# Side-chain replacements in a minibinder for a DUF1801 protein

The target was a DUF1801 domain-containing protein from Alphaproteobacteria.

Target sequence: MPAEPKTRPTDMAVADFIAAVENPRRRADAETVQAMLGEVTGMEPVMWGPSIVGYGRYRGPSGDWPIIGFSPRKAQLVFYIMTGFAESGDLLARLGKHKAGGGCLYVNRLEDVDQTVLRELAARSVAWMRAQHPFAD

Starting binder: SFERLAERILEEILKVPAPEKNIDYRVQKHDAVDKIMGEPDEAKKRELLVELLRELIAQAKDPADAARLQRLFNEVIAEQ

This is the structural model for those sequences.
Amino acid sequence: MPAEPKTRPTDMAVADFIAAVENPRRRADAETVQAMLGEVTGMEPVMWGPSIVGYGRYRGPSGDWPIIGFSPRKAQLVFYIMTGFAESGDLLARLGKHKAGGGCLYVNRLEDVDQTVLRELAARSVAWMRAQHPFAD
Amino acid sequence: SFERLAERILEEILKVPAPEKNIDYRVQKHDAVDKIMGEPDEAKKRELLVELLRELIAQAKDPADAARLQRLFNEVIAEQ
């Protein structure tokens, strides 16, 4: 039997987590991403473990996952794009400076990317996930 | 320099998919990357990077991913 994930929704306030991000550029970028993903999903964010800001929840084959999420980490901004990128090559080609792999998108600074393209990439992923997995917030 | 090598290797590590679509695998990798990036002591940073690569090689299910990780490991070991 597969083990249940240890990373789970918590009661930590997302605003407190973002305010605690030490690097002011990363903190400002995190605020922008929070607003963007809130608009894309129409949902309030929830902390998943100590570091992931997640939107929505579904039961996947390996346990519960957010529909989409992000983490403002020391190395980079990390986006958790559950659909992967097989159907998003057009958007990635237009996005700007990034790295992608394994269902994650890595961006050093939001100024390095086209935020309209980033928003569309997120919206496309959320729309697909909603079609496959009705939200059970 | 080792610092520049480590940064390149960490970027390559981030591109390698997790062996499972489990959120914990991604978190573990990202936490390790952050710890290595933030480590000021070169000897400790090297030790942490070697340890991460060994763990990722052991977890890998796709032979191409395992081979890529092994090449990165060999680069770290050769840089003394």
């Amino acid at each position: 039997m597969p083990a249940e994930p240890k990373t789970r929704p918590t009661d930590m306030a997302v605003a407190d987590f973002i305010a605690a991000v030490e690097n002011p550029r990363r903190r400002a970028d995190a605020e922008t991403v929070q607003a963007m993903l809130g608009e894309v999903t129409g949902m309030e964010p929830v902390m998943w473990g100590p570091s992931i800001v997640g939107y929505g929840r579904y039961r996947g084959p390996s346990g519960d996952w957010p529909i989409i999420g992000f983490s403002p980490r020391k190395a980079q901004l990390v986006f958790y794009i559950m659909t992967g990128f097989a159907e998003s090559g057009d958007l990635l080609a237009r996005l700007g400076k990034h790295k992608a792999g394994g269902g994650c998108l890595y961006v050093n600074r939001l100024e390095d990317v086209d935020q309209t393209v980033l928003r569309e990439l997120a919206a496309r992923s959320v729309a697909w996930m909603r079609a496959q997995h009705p939200f059970a917030d | 320099s080792f610092e520049r090598l480590a940064e390149r290797i960490l970027e390559e590590i981030l591109k390698v998919p997790a062996p499972e679509k489990n959120i914990d695998y991604r978190v573990q990798k990202h936490d390790a990357v952050d710890k290595i990036m933030g480590e000021p002591d070169e000897a400790k940073k090297r030790e942490l990077l070697v340890e991460l690569l060994r763990e990722l090689i052991a977890q890998a299910k796709d032979p191409a991913d395992a081979a890529r990780l092994q090449r990165l490991f060999n680069e770290v070991i050769a840089e003394q």

All structures and binding outcomes here are computed predictions, with no measurements behind them.

## Asp34 to Trp

Consider Asp34 to Trp, which was predicted to worsen binding. From the binder's second helix, Asp34 had formed a salt bridge with the target's Arg73 and a hydrogen bond to its Ala75 backbone. The candidate had no reliable bound structure, but a bulky, neutral indole could not have preserved that charge pairing.

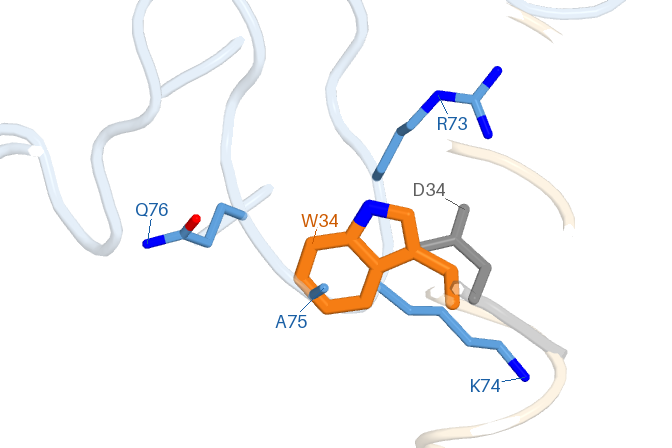
Asp34 to Trp overlaid on the earlier pose, with the old side chain gray, the new one orange, and target residues Arg73 through Gln76 blue. Each close-up shows one of several predicted models, with close polar atoms joined by dashes; some don't hold up in repeat predictions, and the text doesn't count them.

## His30 to Trp

His30 to Trp in the binder gave a far poorer predicted partner than the working design. This second-helix histidine had nestled among the target's Arg73, Val78, Tyr80 and Tyr106, hydrogen bonding to both tyrosines. Tryptophan's larger ring probably could not fit there with the same polar geometry, although no dependable pose emerged to show it.

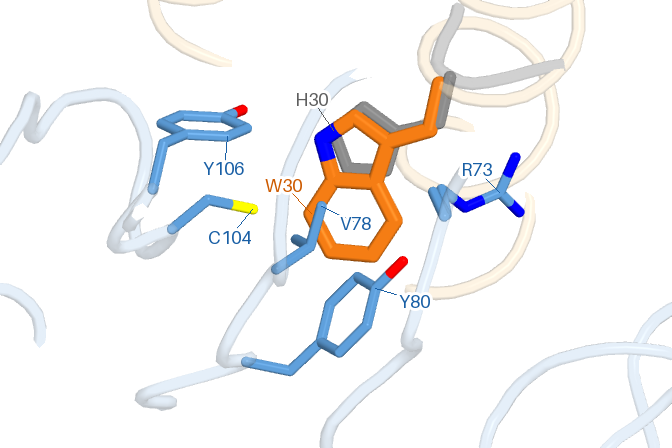
His30 to Trp overlaid on the earlier pose, among target residues Arg73, Val78, Tyr80 and Tyr106.

## Arg26 to Asp

Arg26 to Asp seemed to diminish computed affinity. The arginine, also on the second helix, had rested against the target's Trp65 and Tyr80 and hydrogen bonded to its Gly102 backbone. The shorter aspartate instead met target Cys104 and hydrogen bonded to Tyr106. The binder shifted, and despite some new packing, its Glu11 lost a salt bridge to target Lys99, so the cost may have extended beyond the replaced residue.

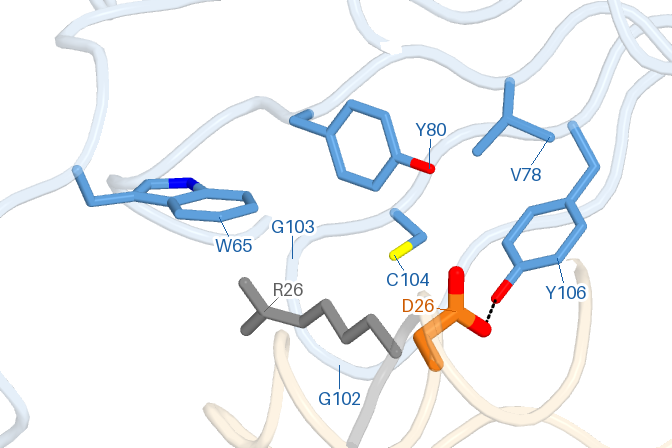
Arg26 to Asp, with target residues Trp65, Tyr80, Gly102, Cys104 and Tyr106.

## Asp31 to Ala

When Asp31 to Ala was applied, modelled binding weakened sharply. Asp31 sat one helical turn from the binder's Asp34 and shared its salt-bridge partner, target Arg73. Alanine removed the charge, and the candidate could not be placed with confidence. Apparently Asp34 alone did not satisfy that arginine.

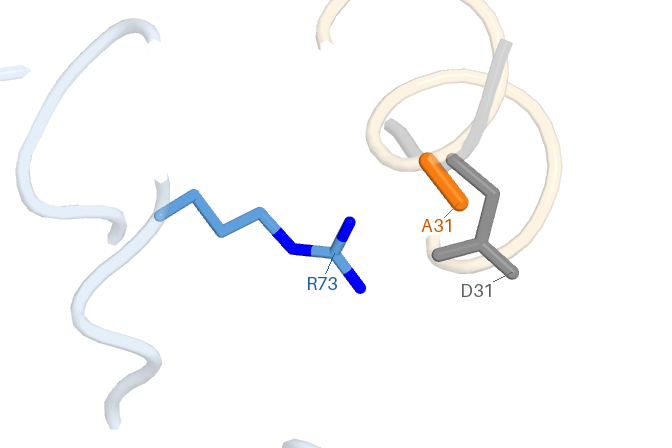
Asp31 to Ala overlaid on the earlier pose, beside target Arg73.

## Asn22 to Asp

Versus the working design, the Asn22 to Asp candidate was predicted to be the weaker binder. Asn22, in the loop before the second helix, had leaned on target Ser62. Aspartate found no lasting partner, and the binder's Pro17 also came away from target Gly102. Since the two side chains are similar in size, the added charge or lost hydrogen-bond donor may have unsettled the loop.

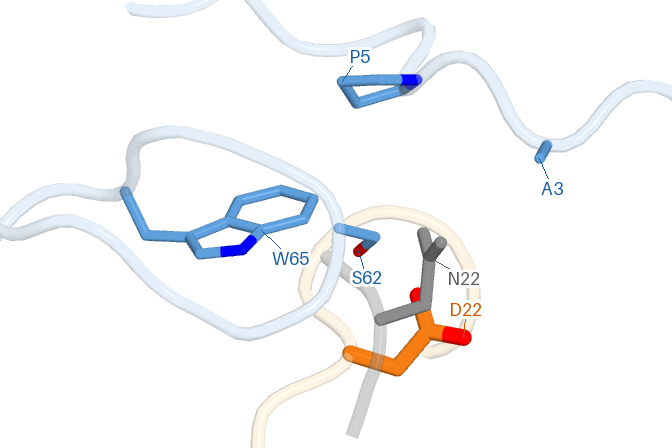
Asn22 to Asp, with target residues Pro5, Ser62 and Trp65.

## Gly38 to Glu

Next came Gly38 to Glu, which greatly improved predicted binding. Glycine, late in the second helix, had made no consistent contact, whereas glutamate lay against target Lys74. The pose shifted, bringing the binder's Leu10 onto target Tyr106 and its Leu14 onto target Lys99, while some other contacts lapsed.

An acid plausibly suited the positive patch at target Arg73 and Lys74, and glutamate also favors a helix more than glycine does. This candidate replaced the starting binder as the working design.

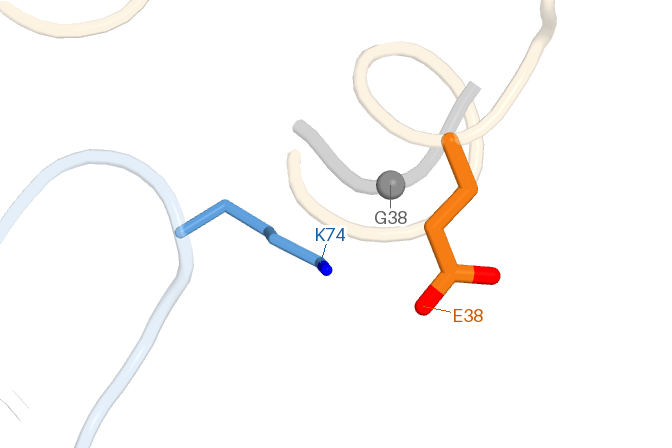
Gly38 to Glu beside target Lys74, with the old binder overlaid on the new pose.

## Glu7 to Lys

Glu7 to Lys in the first helix made a better predicted binder than the working design. Glutamate had only grazed the target's Ala75, Gln76 and Asn108, while lysine settled against Ala75 and Gln76. The binder's Lys21 also gained contact with target Pro61. Lys7 formed no salt bridge, so closer packing may have been the benefit. The replacement was carried forward with Glu38.

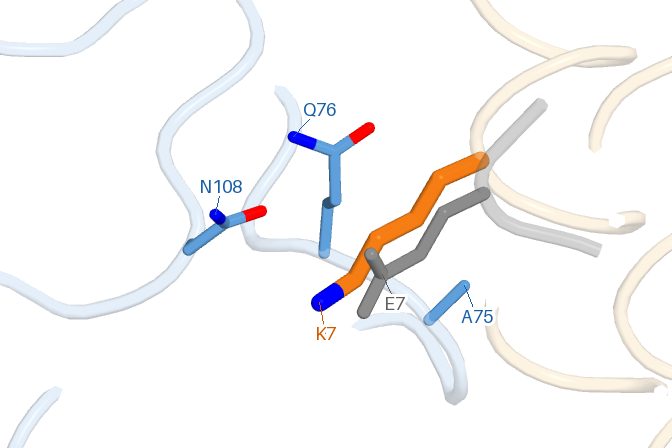
Glu7 to Lys, with target residues Ala75, Gln76 and Asn108.

## Arg26 to Lys

Arg26 to Lys appeared to cut predicted affinity severely. In the working design, arginine now hydrogen bonded to the backbone of target Gly101 and Gly102. Lysine kept the Gly102 bond and touched Cys104, but the binder moved, and its Lys7 and Leu10 left target Gln76. Positive charge was evidently insufficient, perhaps because an amine could not span that loop as arginine's broad guanidinium group had.

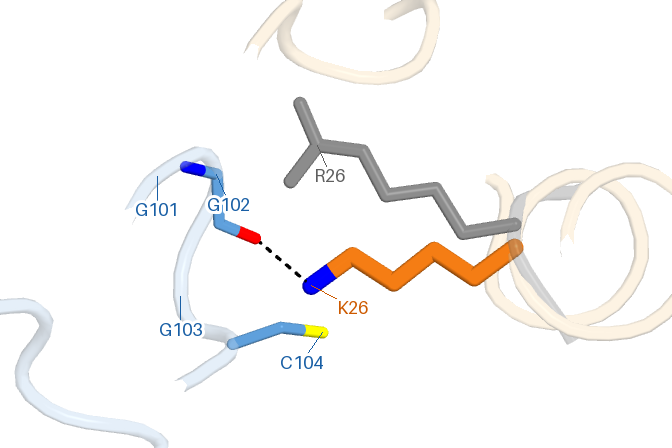
Arg26 to Lys, beside target residues Gly101 through Cys104.

## Arg26 to Ser

With Arg26 to Ser applied, the hold on the target was expected to weaken greatly. No trustworthy complex emerged. Serine can donate a hydrogen bond, but it was probably too short to reach the target's Gly101 and Gly102 or fill the space arginine had occupied.

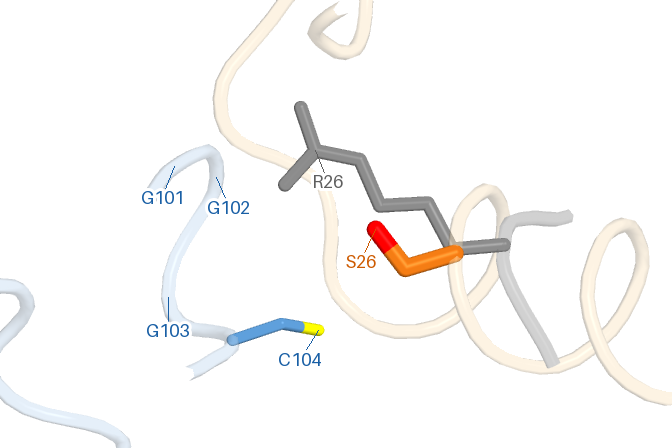
Arg26 to Ser, beside target residues Gly101 through Cys104.

## Val27 to Leu

Against the working design, the Val27 to Leu candidate was modelled as much the weaker binder. Val27, on the second helix, had fitted against the target's Ile52, Trp65 and Tyr80. Leucine is also hydrophobic, but longer and differently branched. Crowding was a reasonable explanation, though the candidate's placement was too uncertain to confirm it.

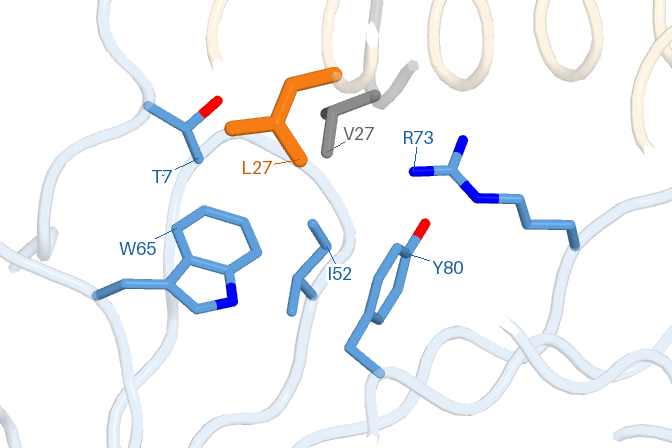
Val27 to Leu overlaid on the earlier pose, with target residues Ile52, Trp65 and Tyr80.

## Leu10 to Ser, Ile23 to Met and Asp24 to Tyr

Consider Leu10 to Ser, Ile23 to Met and Asp24 to Tyr, which together made predicted binding far worse. Serine gave up leucine's contacts with target Gln76 and Tyr106. Methionine stayed on target Trp65 and Met82 but traded Tyr80 for Gly103 and Cys104.

Tyrosine found new contacts, including a hydrogen bond to the target's Asp64 backbone, but lost aspartate's salt bridge to target Lys6 and hydrogen bonds to Thr7. The damage could not be assigned to any single replacement.

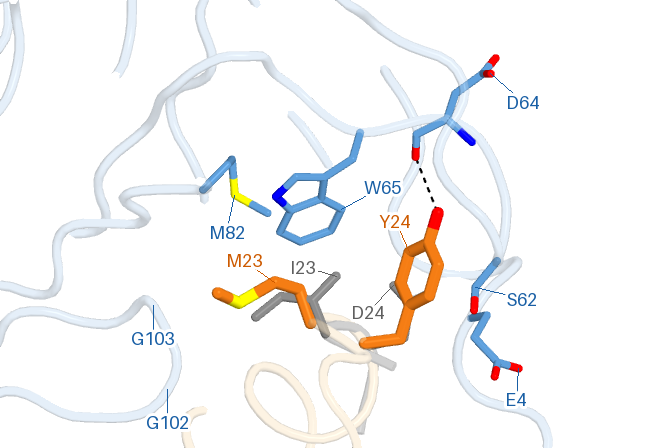
Asp24 to Tyr and Ile23 to Met, with target residues Ser62, Asp64, Trp65 and Met82.

## His30 to Asp, Asp34 to Glu and Asp65 to Phe

His30 to Asp, Asp34 to Glu and Asp65 to Phe in the binder yielded a far poorer predicted partner, with no convincing pose. The first removed the ring that bonded to target Tyr80 and Tyr106, and the second lengthened an acid fitted against target Arg73 and Lys74. Binder position 65, on the fourth helix, had lacked any regular target contact. The interface replacements were thus the likelier culprits, though neither was isolated.

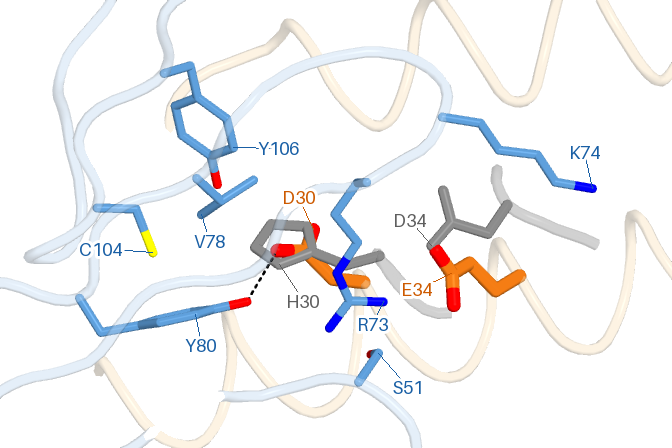
His30 to Asp and Asp34 to Glu, with target residues Arg73, Lys74, Tyr80 and Tyr106.

## Asp24 to Ser

Asp24 to Ser seemed to reduce computed affinity drastically. Early in the second helix, Asp24 had held the target's N-terminal stretch through a salt bridge to Lys6 and hydrogen bonds to Thr7's backbone and side chain. The new pose was uncertain, but a short, neutral hydroxyl presumably could not sustain that network.

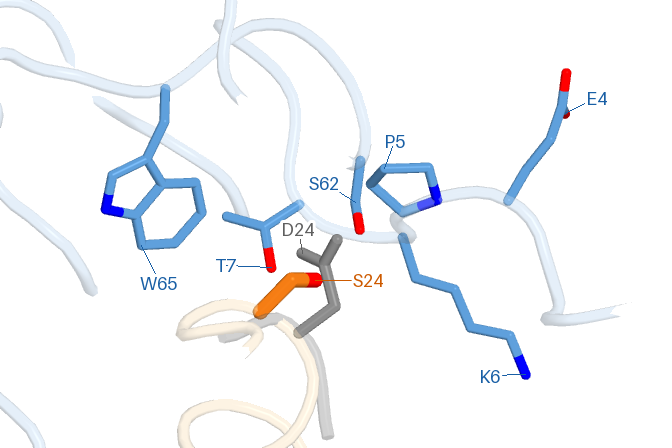
Asp24 to Ser, with target residues Pro5, Lys6 and Thr7.

## Lys7 to Tyr, Leu14 to Trp and Tyr25 to Lys

When Lys7 to Tyr, Leu14 to Trp and Tyr25 to Lys were applied, predicted binding fell steeply. Leu14, on the first helix, had been tucked among the target's Lys99, Ala100, Gly101, Cys104 and Tyr106, where tryptophan may have been too large. However, the other replacements altered the residues touching target Ala75, Gln76 and Glu4, and no reliable structure helped separate the effects.

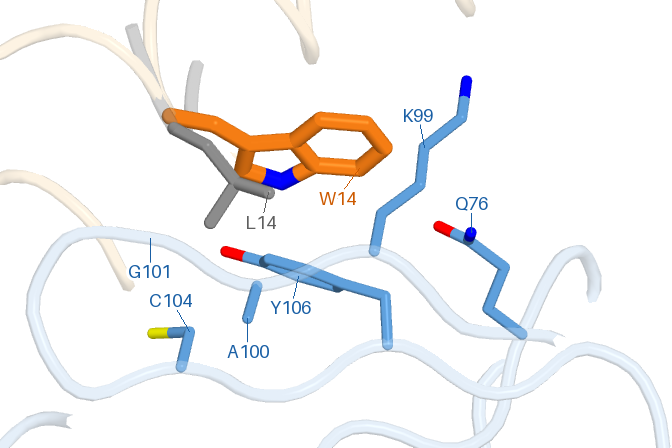
Leu14 to Trp, with target residues Lys99, Ala100, Gly101, Cys104 and Tyr106.

## Gln28 to Arg

Compared with the working design, the Gln28 to Arg candidate was predicted to bind far more weakly. This second-helix glutamine had merely brushed the target's Glu4 and Pro5, and the candidate had no well-defined placement. Such faint contacts did not explain so large a loss.

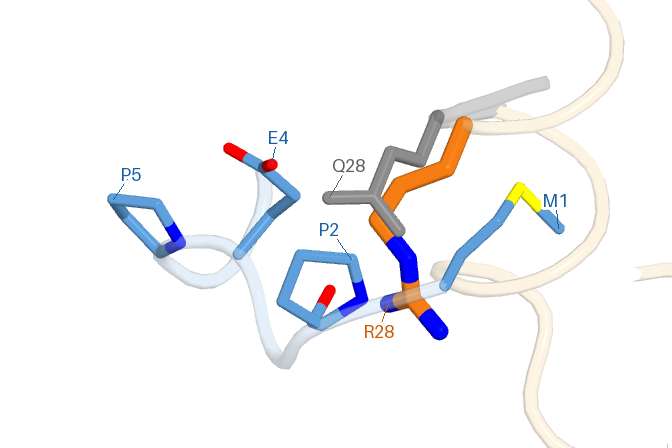
Gln28 to Arg, with target residues Met1, Pro2, Glu4 and Pro5.

## Ile13 to His, His30 to Phe and Met37 to Gln

Take Ile13 to His, His30 to Phe and Met37 to Gln, which greatly worsened modelled binding and left the pose unresolved. Ile13 had only skimmed target Tyr106, and Met37 had rested on target Lys74. Phenylalanine kept a ring at binder position 30 but could not reproduce histidine's hydrogen bonds to target Tyr80 and Tyr106. That was a plausible cause, though the other replacements may have contributed.

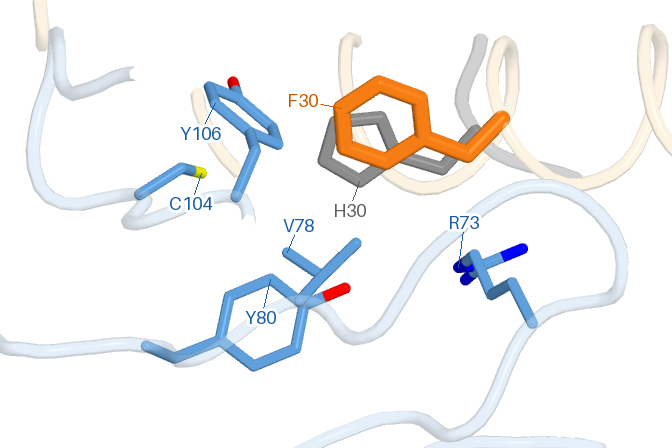
His30 to Phe, among target residues Arg73, Val78, Tyr80 and Tyr106.

## Glu11 to Ser

Glu11 to Ser in the first helix produced a much poorer predicted binder. Serine still touched target Lys99 but lost glutamate's salt bridge to it. The binder shifted, gaining contacts through Leu14 and Asp24 while its Lys7 and Leu10 parted from target Gln76. The charge pair had probably helped anchor this helix.

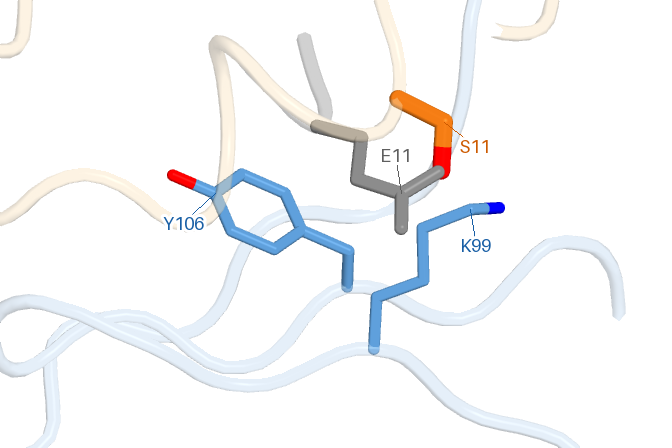
Glu11 to Ser, with target residues Lys99 and Tyr106.

## Glu11 to Asp, Lys21 to Asn and Arg26 to His

Glu11 to Asp, Lys21 to Asn and Arg26 to His together seemed to enhance predicted affinity. Aspartate, unlike serine, preserved the salt bridge to target Lys99. In the binder's loop, Asn21 stayed against target Pro61, added packing with Trp65, and moved its backbone hydrogen bond from Ser62 to Trp65. His26 exchanged arginine's bonds to the target's glycine loop for packing against Trp65, Tyr80 and Cys104, a largely aromatic surface that may suit a compact ring.

As the pose shifted, the binder's Lys15 took up contact with target Gly101 and Gly102, possibly compensating for the arginine, while binder Lys7 left target Ala75 and Gln76. No replacement could be credited alone, and all three entered the working design.

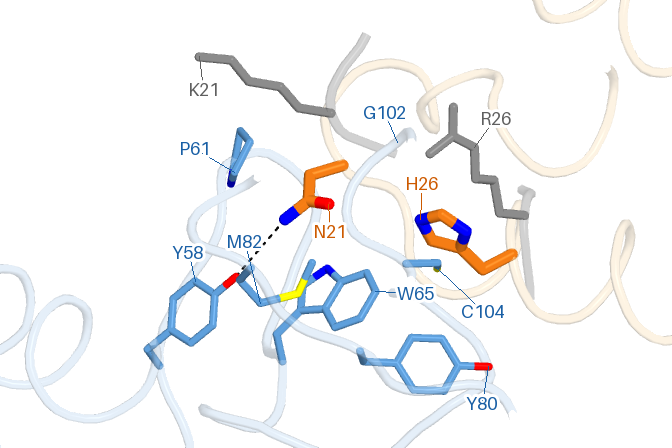
Arg26 to His and Lys21 to Asn, with target residues Pro61, Trp65, Tyr80 and Cys104.

## Lys7 to Thr

When Lys7 to Thr was applied, binding was expected to remain about the same. By now the binder's Lys7 had lost its earlier packing and sat near the like charge of target Lys99. Threonine removed that possible repulsion but made no persistent contact of its own, suggesting that the position mattered little in this pose. The working design kept lysine.

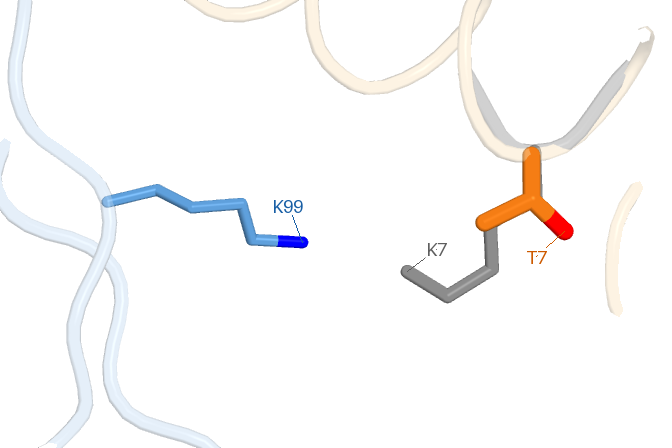
Lys7 to Thr, beside target Lys99.

## The final design and what this target wants

The best design combined Glu7 to Lys, Glu11 to Asp, Lys21 to Asn, Arg26 to His and Gly38 to Glu. It was predicted to bind far better than the start, with a confidently modelled interface.

Final binder: SFERLAKRILDEILKVPAPENNIDYHVQKHDAVDKIMEEPDEAKKRELLVELLRELIAQAKDPADAARLQRLFNEVIAEQ

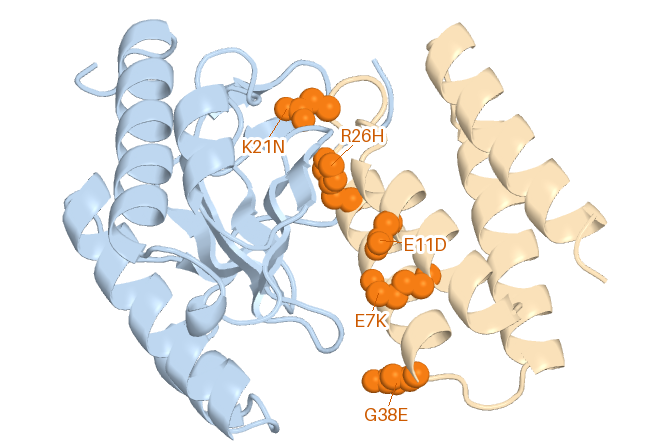
The final complex, with the target pale blue, the binder pale orange, and side chains that differ from the start as orange spheres.

The predictions favored acids facing the target's positive residues: binder Asp31 and Asp34 at Arg73, Glu38 at Lys74, and either acid at position 11 opposite Lys99. They also favored keeping binder Asp24 for its hydrogen bonds to the target's N-terminal stretch.

In the center, shape seemed as important as chemistry. The binder's His30 offered a small ring able to hydrogen bond with target Tyr80 and Tyr106, while binder Leu14, Ile23 and Val27 supplied modestly sized hydrophobic groups. Position 26 did best with arginine, or with histidine accompanied by Asp11 and Asn21. The value of Lys7 appeared to depend on the pose.

The predictions argued against removing the binder's anchoring acids, enlarging Val27 or His30, placing Asp, Lys or Ser at position 26, or introducing Asp22 or Arg28. Even conservative replacements were costly in the modelled core, whereas the largest gain came from giving a glycine at the edge an acidic side chain within reach of a target lysine.